Researcher: Which surface of the target does this minibinder cover? The target is the phosphocarrier protein HPr from an unclassified Pseudoflavonifractor.

The target sequence is: MIQFSYTIRDELGIHARPAGQLAKVAKSFEPTVISITKEGKTVKASQLMKLMGLAIKKGHEITITVEGEREEEAAAAMKKFLEENL

The 91-residue starting binder is: SSPLQDLAVEQLKKYLDIMESYVKEGVTREAAEELHRKVDRFFIAVREAGILDRELKEQLGNEFRKFIMKYGDMIPDVIWKLIDFIFAQLQ

Modeller: It covers a mostly helical surface, where the target's nonpolar A16, L48, M49 and M52 lie alongside H15, R17, G20 and Q21. From the binder's third helix, R65, I68 and M69 rest against target L48, and the loop residue D73 hydrogen-bonds to target Q21. Along the fourth helix, D77 pairs with target R17, W80 and D84 meet the area around target A16, and F87 and L90 reach the target's methionines. These structures and all binding effects are predictions, and none of the binders has been made or assayed.

Researcher: What does I to M at position 83 of the binder do?

Modeller: Predicted affinity stays about level, so I83 remains. Either nonpolar side chain only grazes target A16 from the fourth helix, and a new contact between binder M69 and target K24 brings no evident benefit.

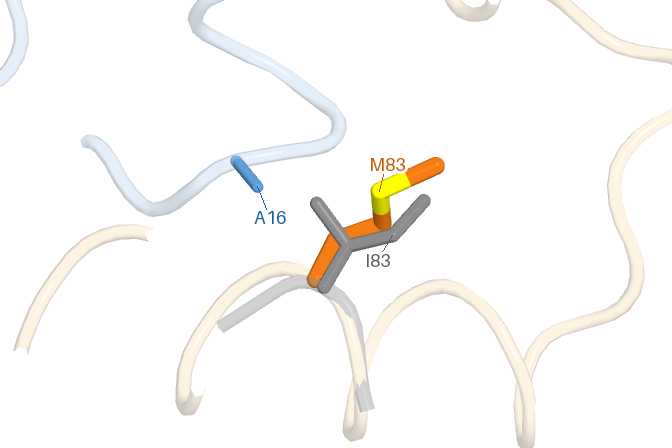
I to M at position 83, with the old side chain gray, the new one orange and target A16 blue. In every panel, a dashed line is a polar contact in that particular model; the text follows the consensus of the predictions, so the two can differ.

Researcher: And I to P at position 68, in the third helix?

Modeller: The candidate performs much like the start in silico and is set aside. Proline hardly reaches target L48, where isoleucine rests, and binder R65 loses that contact too. Gains elsewhere may compensate: binder F87 meets L48, and binder Q91 hydrogen-bonds to the backbone of target G53.

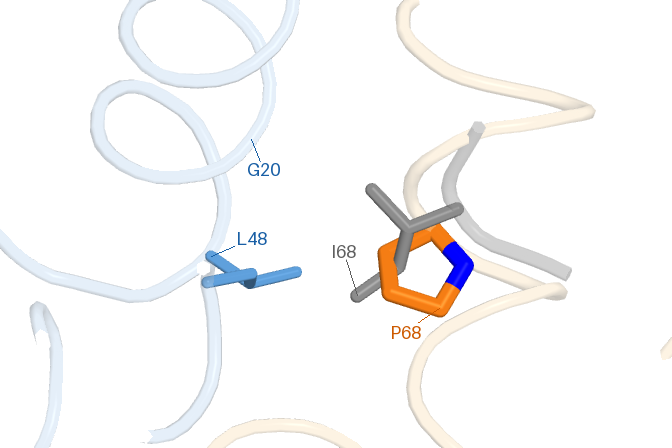
I to P at position 68, with target G20 and L48.

Researcher: How about D to E at position 73?

Modeller: Expected binding is essentially unchanged, and D73 stays. The longer acid keeps the hydrogen bond to target Q21, leans against it and adds a salt bridge to target R17. Extra contacts need not make a better design.

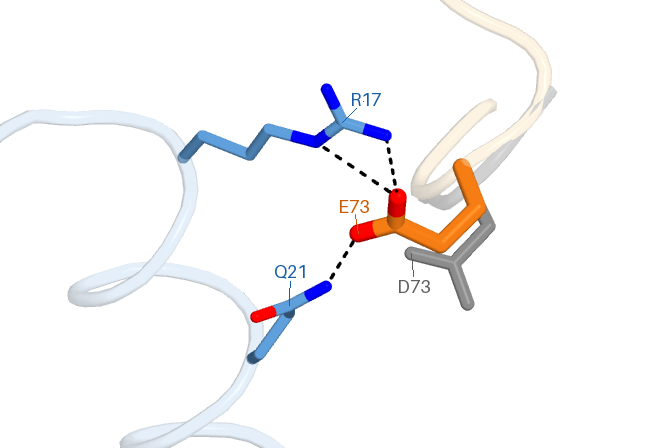
D to E at position 73, with target R17 and Q21.

Researcher: What happens with R to E at position 65?

Modeller: Predicted affinity increases greatly, making this the best design so far. Both side chains lie against target L48, but glutamate also forms a salt bridge with target K27. In this arrangement, replacing a positive charge with a negative one near that lysine is the likely advantage.

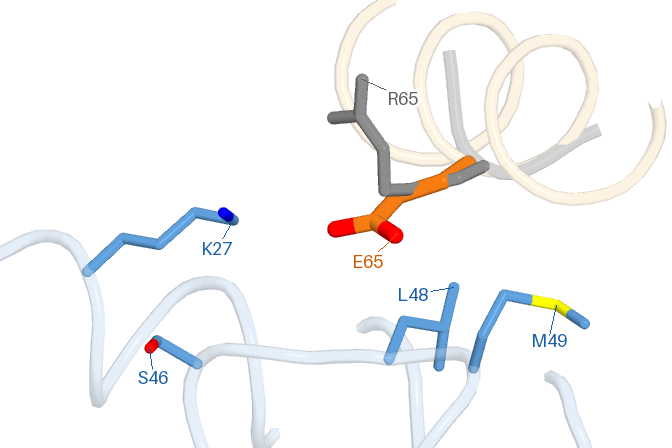
R to E at position 65, with target K27, S46, L48 and M49.

Researcher: From there, what about E to L at position 65?

Modeller: That is expected to be a much weaker binder, so E65 is kept. Leucine still touches target L48 but cannot pair with K27, and binder M69 leaves target G20. Nonpolar contact alone seems a poor substitute while the salt bridge is part of the interface.

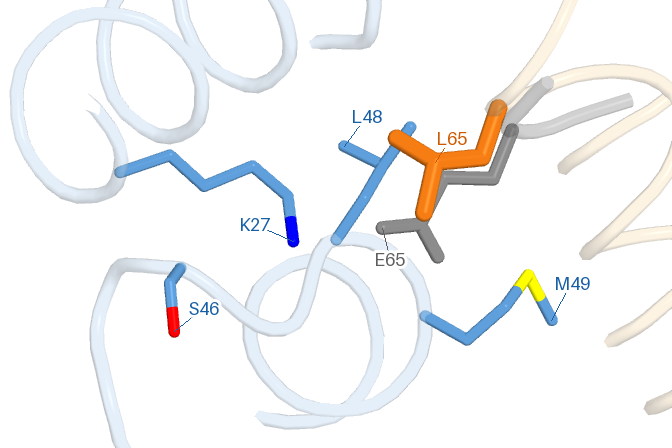
E to L at position 65, with target K27, S46, L48 and M49.

Researcher: How does D to T at position 53 fare?

Modeller: It makes no appreciable difference in silico and is not carried forward. Neither residue at this loop position keeps a contact with the target.

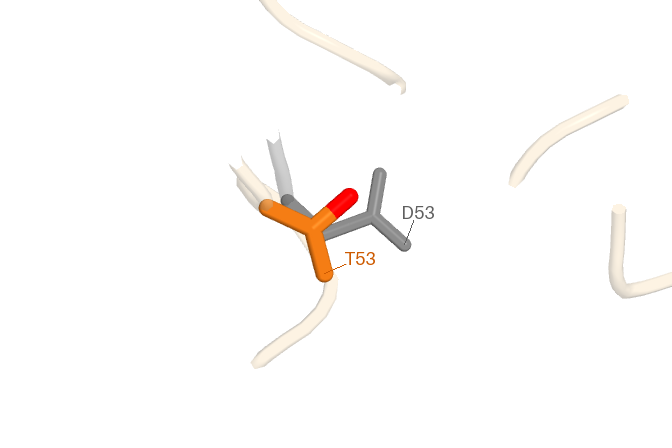
D to T at position 53, with no target residue near enough to draw.

Researcher: And D to Y at position 84, in the fourth helix?

Modeller: Predicted affinity decreases sharply, and D84 stays. Aspartate hydrogen-bonds to the backbone of target A16, whereas tyrosine lies against A16 and bonds to target H15. Binder F87 also loses A16, while binder M69 gains target A23. A short carboxylate is well suited to a backbone amide, and the bulky ring apparently cannot replace it.

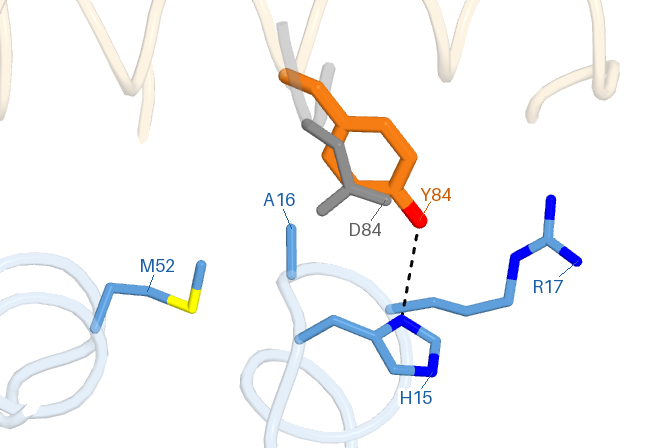
D to Y at position 84, with target H15, A16, R17 and M52.

Researcher: What comes of F to A at position 87?

Modeller: This candidate outperforms the best design so far in silico and takes its place. Phenylalanine touches target A16, L48, M49 and M52, and alanine keeps only M52. However, binder F64 now meets M49, binder E65 hydrogen-bonds to the M49 backbone, and binder M69 moves from target G20 to A23. Removing the ring probably lets the third helix settle differently on the target.

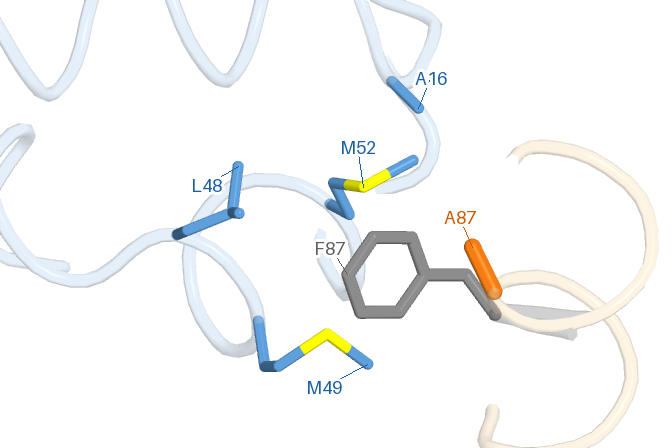
F to A at position 87, with target A16, L48, M49 and M52.

Researcher: With A87 in place, what does D to Y at position 84 do?

Modeller: It underperforms by a wide margin in silico and is dropped. The candidate cannot be placed reliably on the target, so its contacts are unknown. It gives up the aspartate that bonds to the target's A16 backbone, and a smaller neighbour offers no rescue.

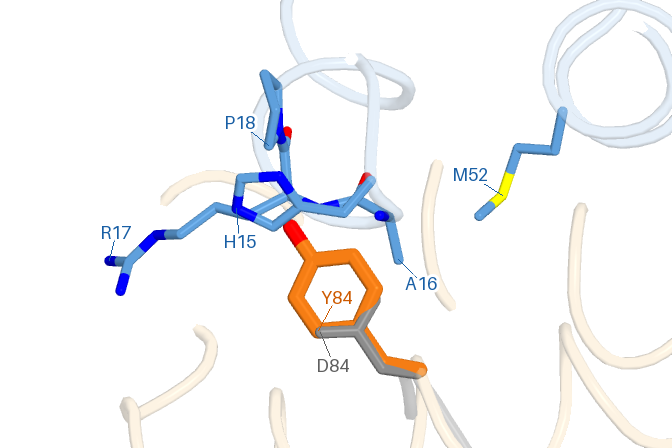
D to Y at position 84, laid onto the earlier design's pose, with target H15, A16, R17, P18 and M52.

Researcher: What about E to V at position 65?

Modeller: Predicted affinity holds roughly steady, and E65 remains. In the best design so far, glutamate hydrogen-bonds to the backbone of target L48 and M49 and no longer pairs with K27. Valine gives up those bonds but lies against both L48 and M49, which may compensate, even though binder M69 loses L48.

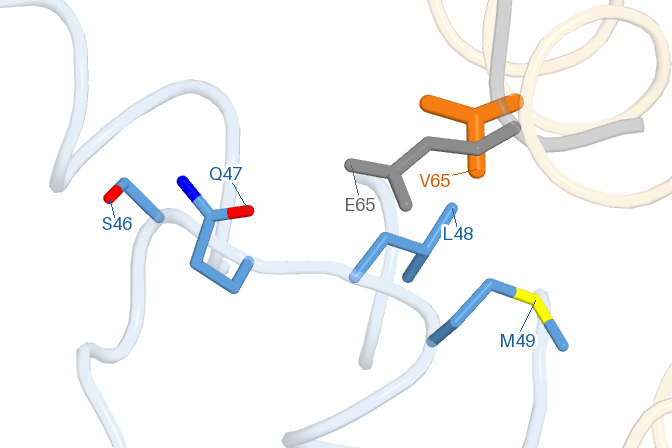
E to V at position 65, with target S46, Q47, L48 and M49.

Researcher: And S to F at position 21, in the binder's first helix?

Modeller: A weaker binder is expected, so serine stays. Neither residue has a lasting target contact, yet binder E65 loses its bond to target M49, binder M69 leaves target L48, and binder D73 loses a salt bridge it now has with target R17. The effect looks indirect, and the contacts do not show its cause.

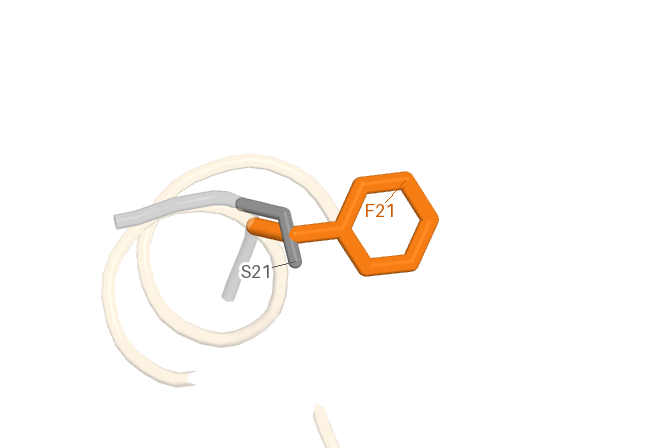
S to F at position 21, with no target residue near enough to draw.

Researcher: How does D to Y at position 77 fare?

Modeller: Predicted affinity decreases, and D77 is kept. Its salt bridge to target R17 gives way to a glancing touch from uncharged tyrosine, which is the likely cost. Binder E65 also loses its bond to target M49, and binder M69 its contact with target L48.

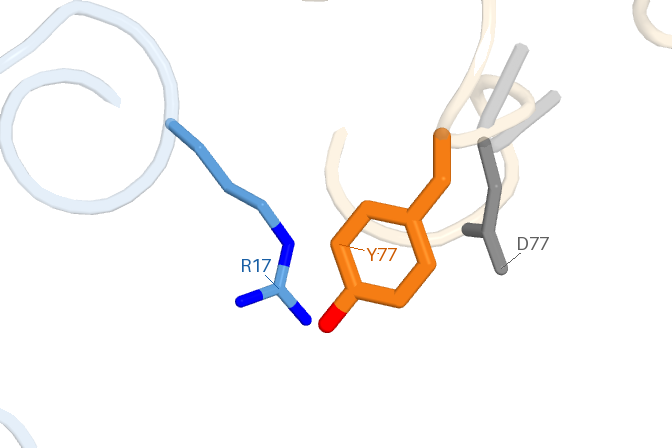
D to Y at position 77, with target R17.

Researcher: What happens with E to Q at position 65?

Modeller: The candidate underperforms in silico and is set aside. Like glutamate, glutamine touches target L48 and bonds to the backbone of L48 and M49. Binder M69 loses L48, but that also happens with valine, which is uncharged too and tolerated. Neither contacts nor charge alone explain this result.

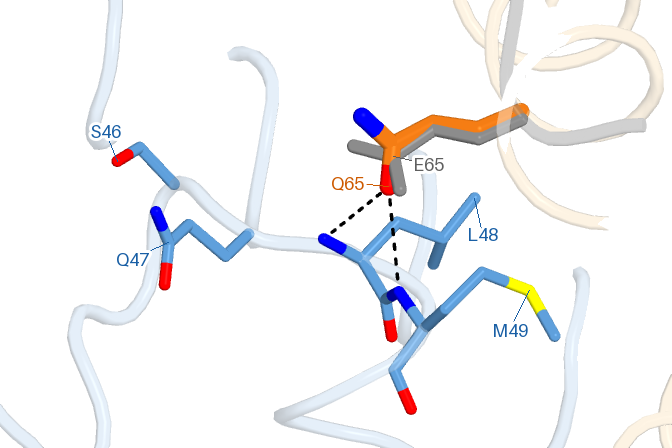
E to Q at position 65, with target S46, Q47, L48 and M49.

Researcher: And L to Y at position 90, at the end of the fourth helix?

Modeller: This is expected to be a far weaker binder, so L90 stays. Both residues contact target M49, but with tyrosine, binder F64 loses M49, E65 loses its bond to that backbone, and D73 parts from target R17. Binder E65, M69 and I83 gain target K27, G20 and A16, respectively. The larger ring may push the binder into a less favorable seating.

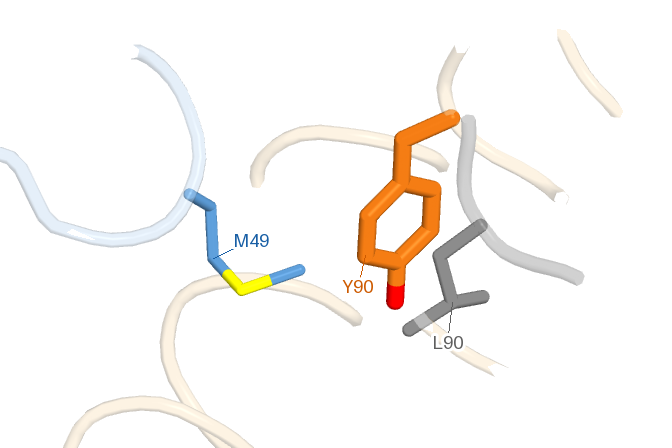
L to Y at position 90, with target M49.

Researcher: What does A to Y at position 87 do?

Modeller: Predicted affinity decreases, and alanine is retained. Tyrosine reaches target M49 as well as M52, but binder F64 loses M49. Binder E65 trades its backbone bonds for the salt bridge to target K27, and binder M69 returns to target G20. This resembles the arrangement with phenylalanine, suggesting that a ring here keeps the third helix off M49.

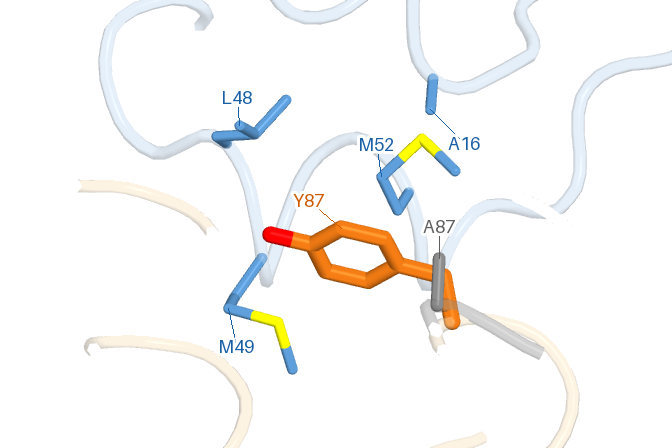
A to Y at position 87, with target A16, L48, M49 and M52.

Researcher: How about F to W at position 64?

Modeller: In silico it is on a par with the best design so far, which keeps F64. Tryptophan extends beyond target M49 to A16 and L48, but binder M69 loses L48 and binder A87 loses target M52. The gains and losses may cancel.

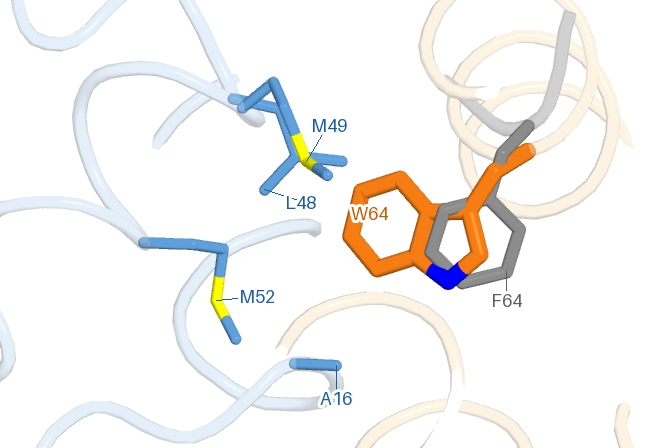
F to W at position 64, with target A16, L48, M49 and M52.

Researcher: And G to L at position 72, in the loop after the third helix?

Modeller: Predicted affinity increases, and this becomes the best design so far. Glycine makes no consistent contact, whereas leucine lies across target G20, Q21 and K24. Binder D73 switches from target R17 and Q21 to a salt bridge with K24. Leucine probably helps by covering the exposed surface at G20 and the nonpolar stems of the nearby side chains.

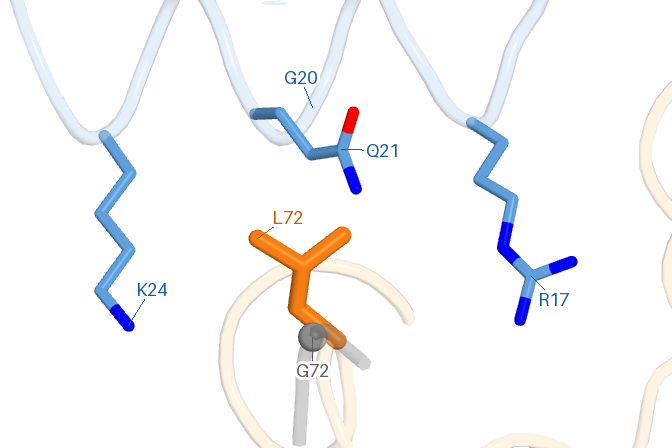
G to L at position 72, with target R17, G20, Q21 and K24.

Researcher: What comes of Q to Y at position 91, the binder's C-terminus?

Modeller: It underperforms heavily in silico, so Q91 stays. Glutamine hydrogen-bonds to the backbone of target G53, while tyrosine only rests on target M52 and G53. The polar bond appears to be worth more than the ring's added surface.

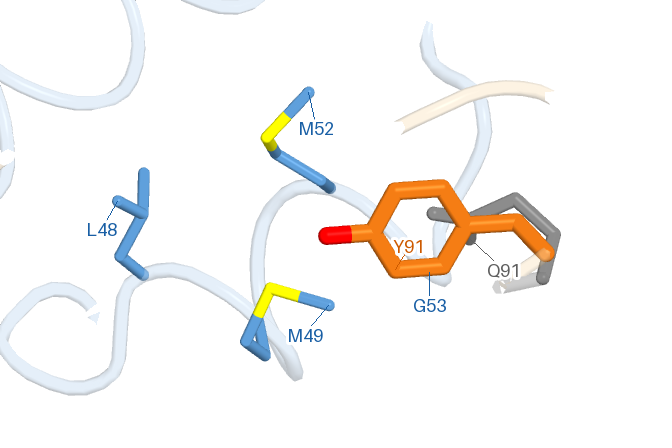
Q to Y at position 91, with target L48, M49, M52 and G53.

Researcher: What about E to R at position 65 in this design?

Modeller: Expected binding is about the same, and E65 is kept. Arginine lies against target L48 and M49 without glutamate's backbone bonds, and binder M69 loses target K27. The large preference for glutamate in the starting design is gone, plausibly because it no longer pairs with K27 here.

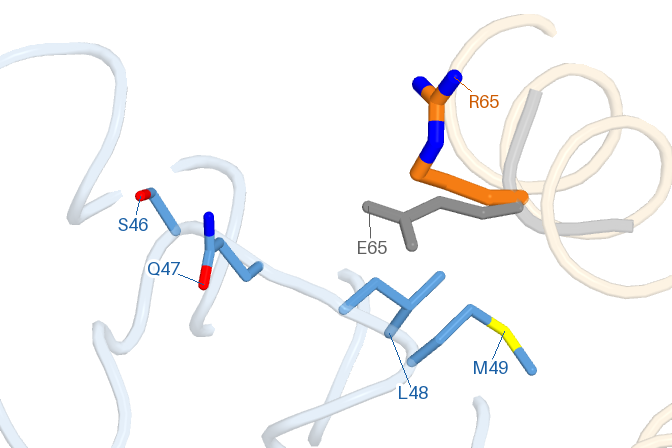
E to R at position 65, with target S46, Q47, L48 and M49.

Researcher: Which design comes out best overall?

Modeller: The one combining R to E at position 65, F to A at position 87 and G to L at position 72. It is expected to be a much stronger binder than the start, and its interface is predicted with confidence.

Its sequence is: SSPLQDLAVEQLKKYLDIMESYVKEGVTREAAEELHRKVDRFFIAVREAGILDRELKEQLGNEFEKFIMKYLDMIPDVIWKLIDFIAAQLQ

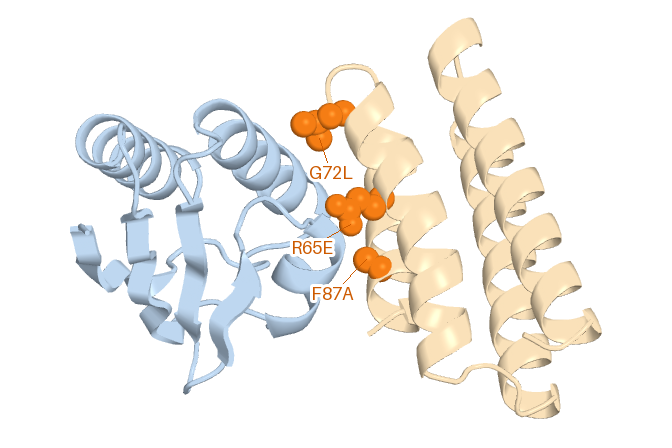
The whole final complex, with the target pale blue, the binder pale orange and the side chains that differ from the start as orange spheres.

Researcher: So what does this target want from a binder?

Modeller: The predictions favor nonpolar cover of the right size over target L48, M49 and M52, supplied by binder F64, I68, M69, A87 and L90. Small alanine is preferred to a ring at position 87, and leucine to tyrosine at 90. Leucine at binder position 72 extends the cover to target G20, Q21 and K24. Binder W80 lies on target A16 and R17, though no candidate probes its importance.

They also favor particular polar partners: an acid at binder position 77 for target R17, aspartate at 84 for the target's A16 backbone, and glutamine at 91 for its G53 backbone. Binder D73 pairs with target K24, and either acid serves at that position in the starting design. At binder position 65, nothing tried beats glutamate, but context matters. Its advantage is large when it pairs with target K27, whereas in designs carrying A87, valine or arginine can match it and glutamine falls short.

The changes to avoid, by these predictions, are tyrosine at binder positions 77, 84, 87, 90 and 91, and phenylalanine at 21, even though that lies off the interface. On this surface, preserving polar partners and leaving the helices room to settle appears to count for more than adding bulk.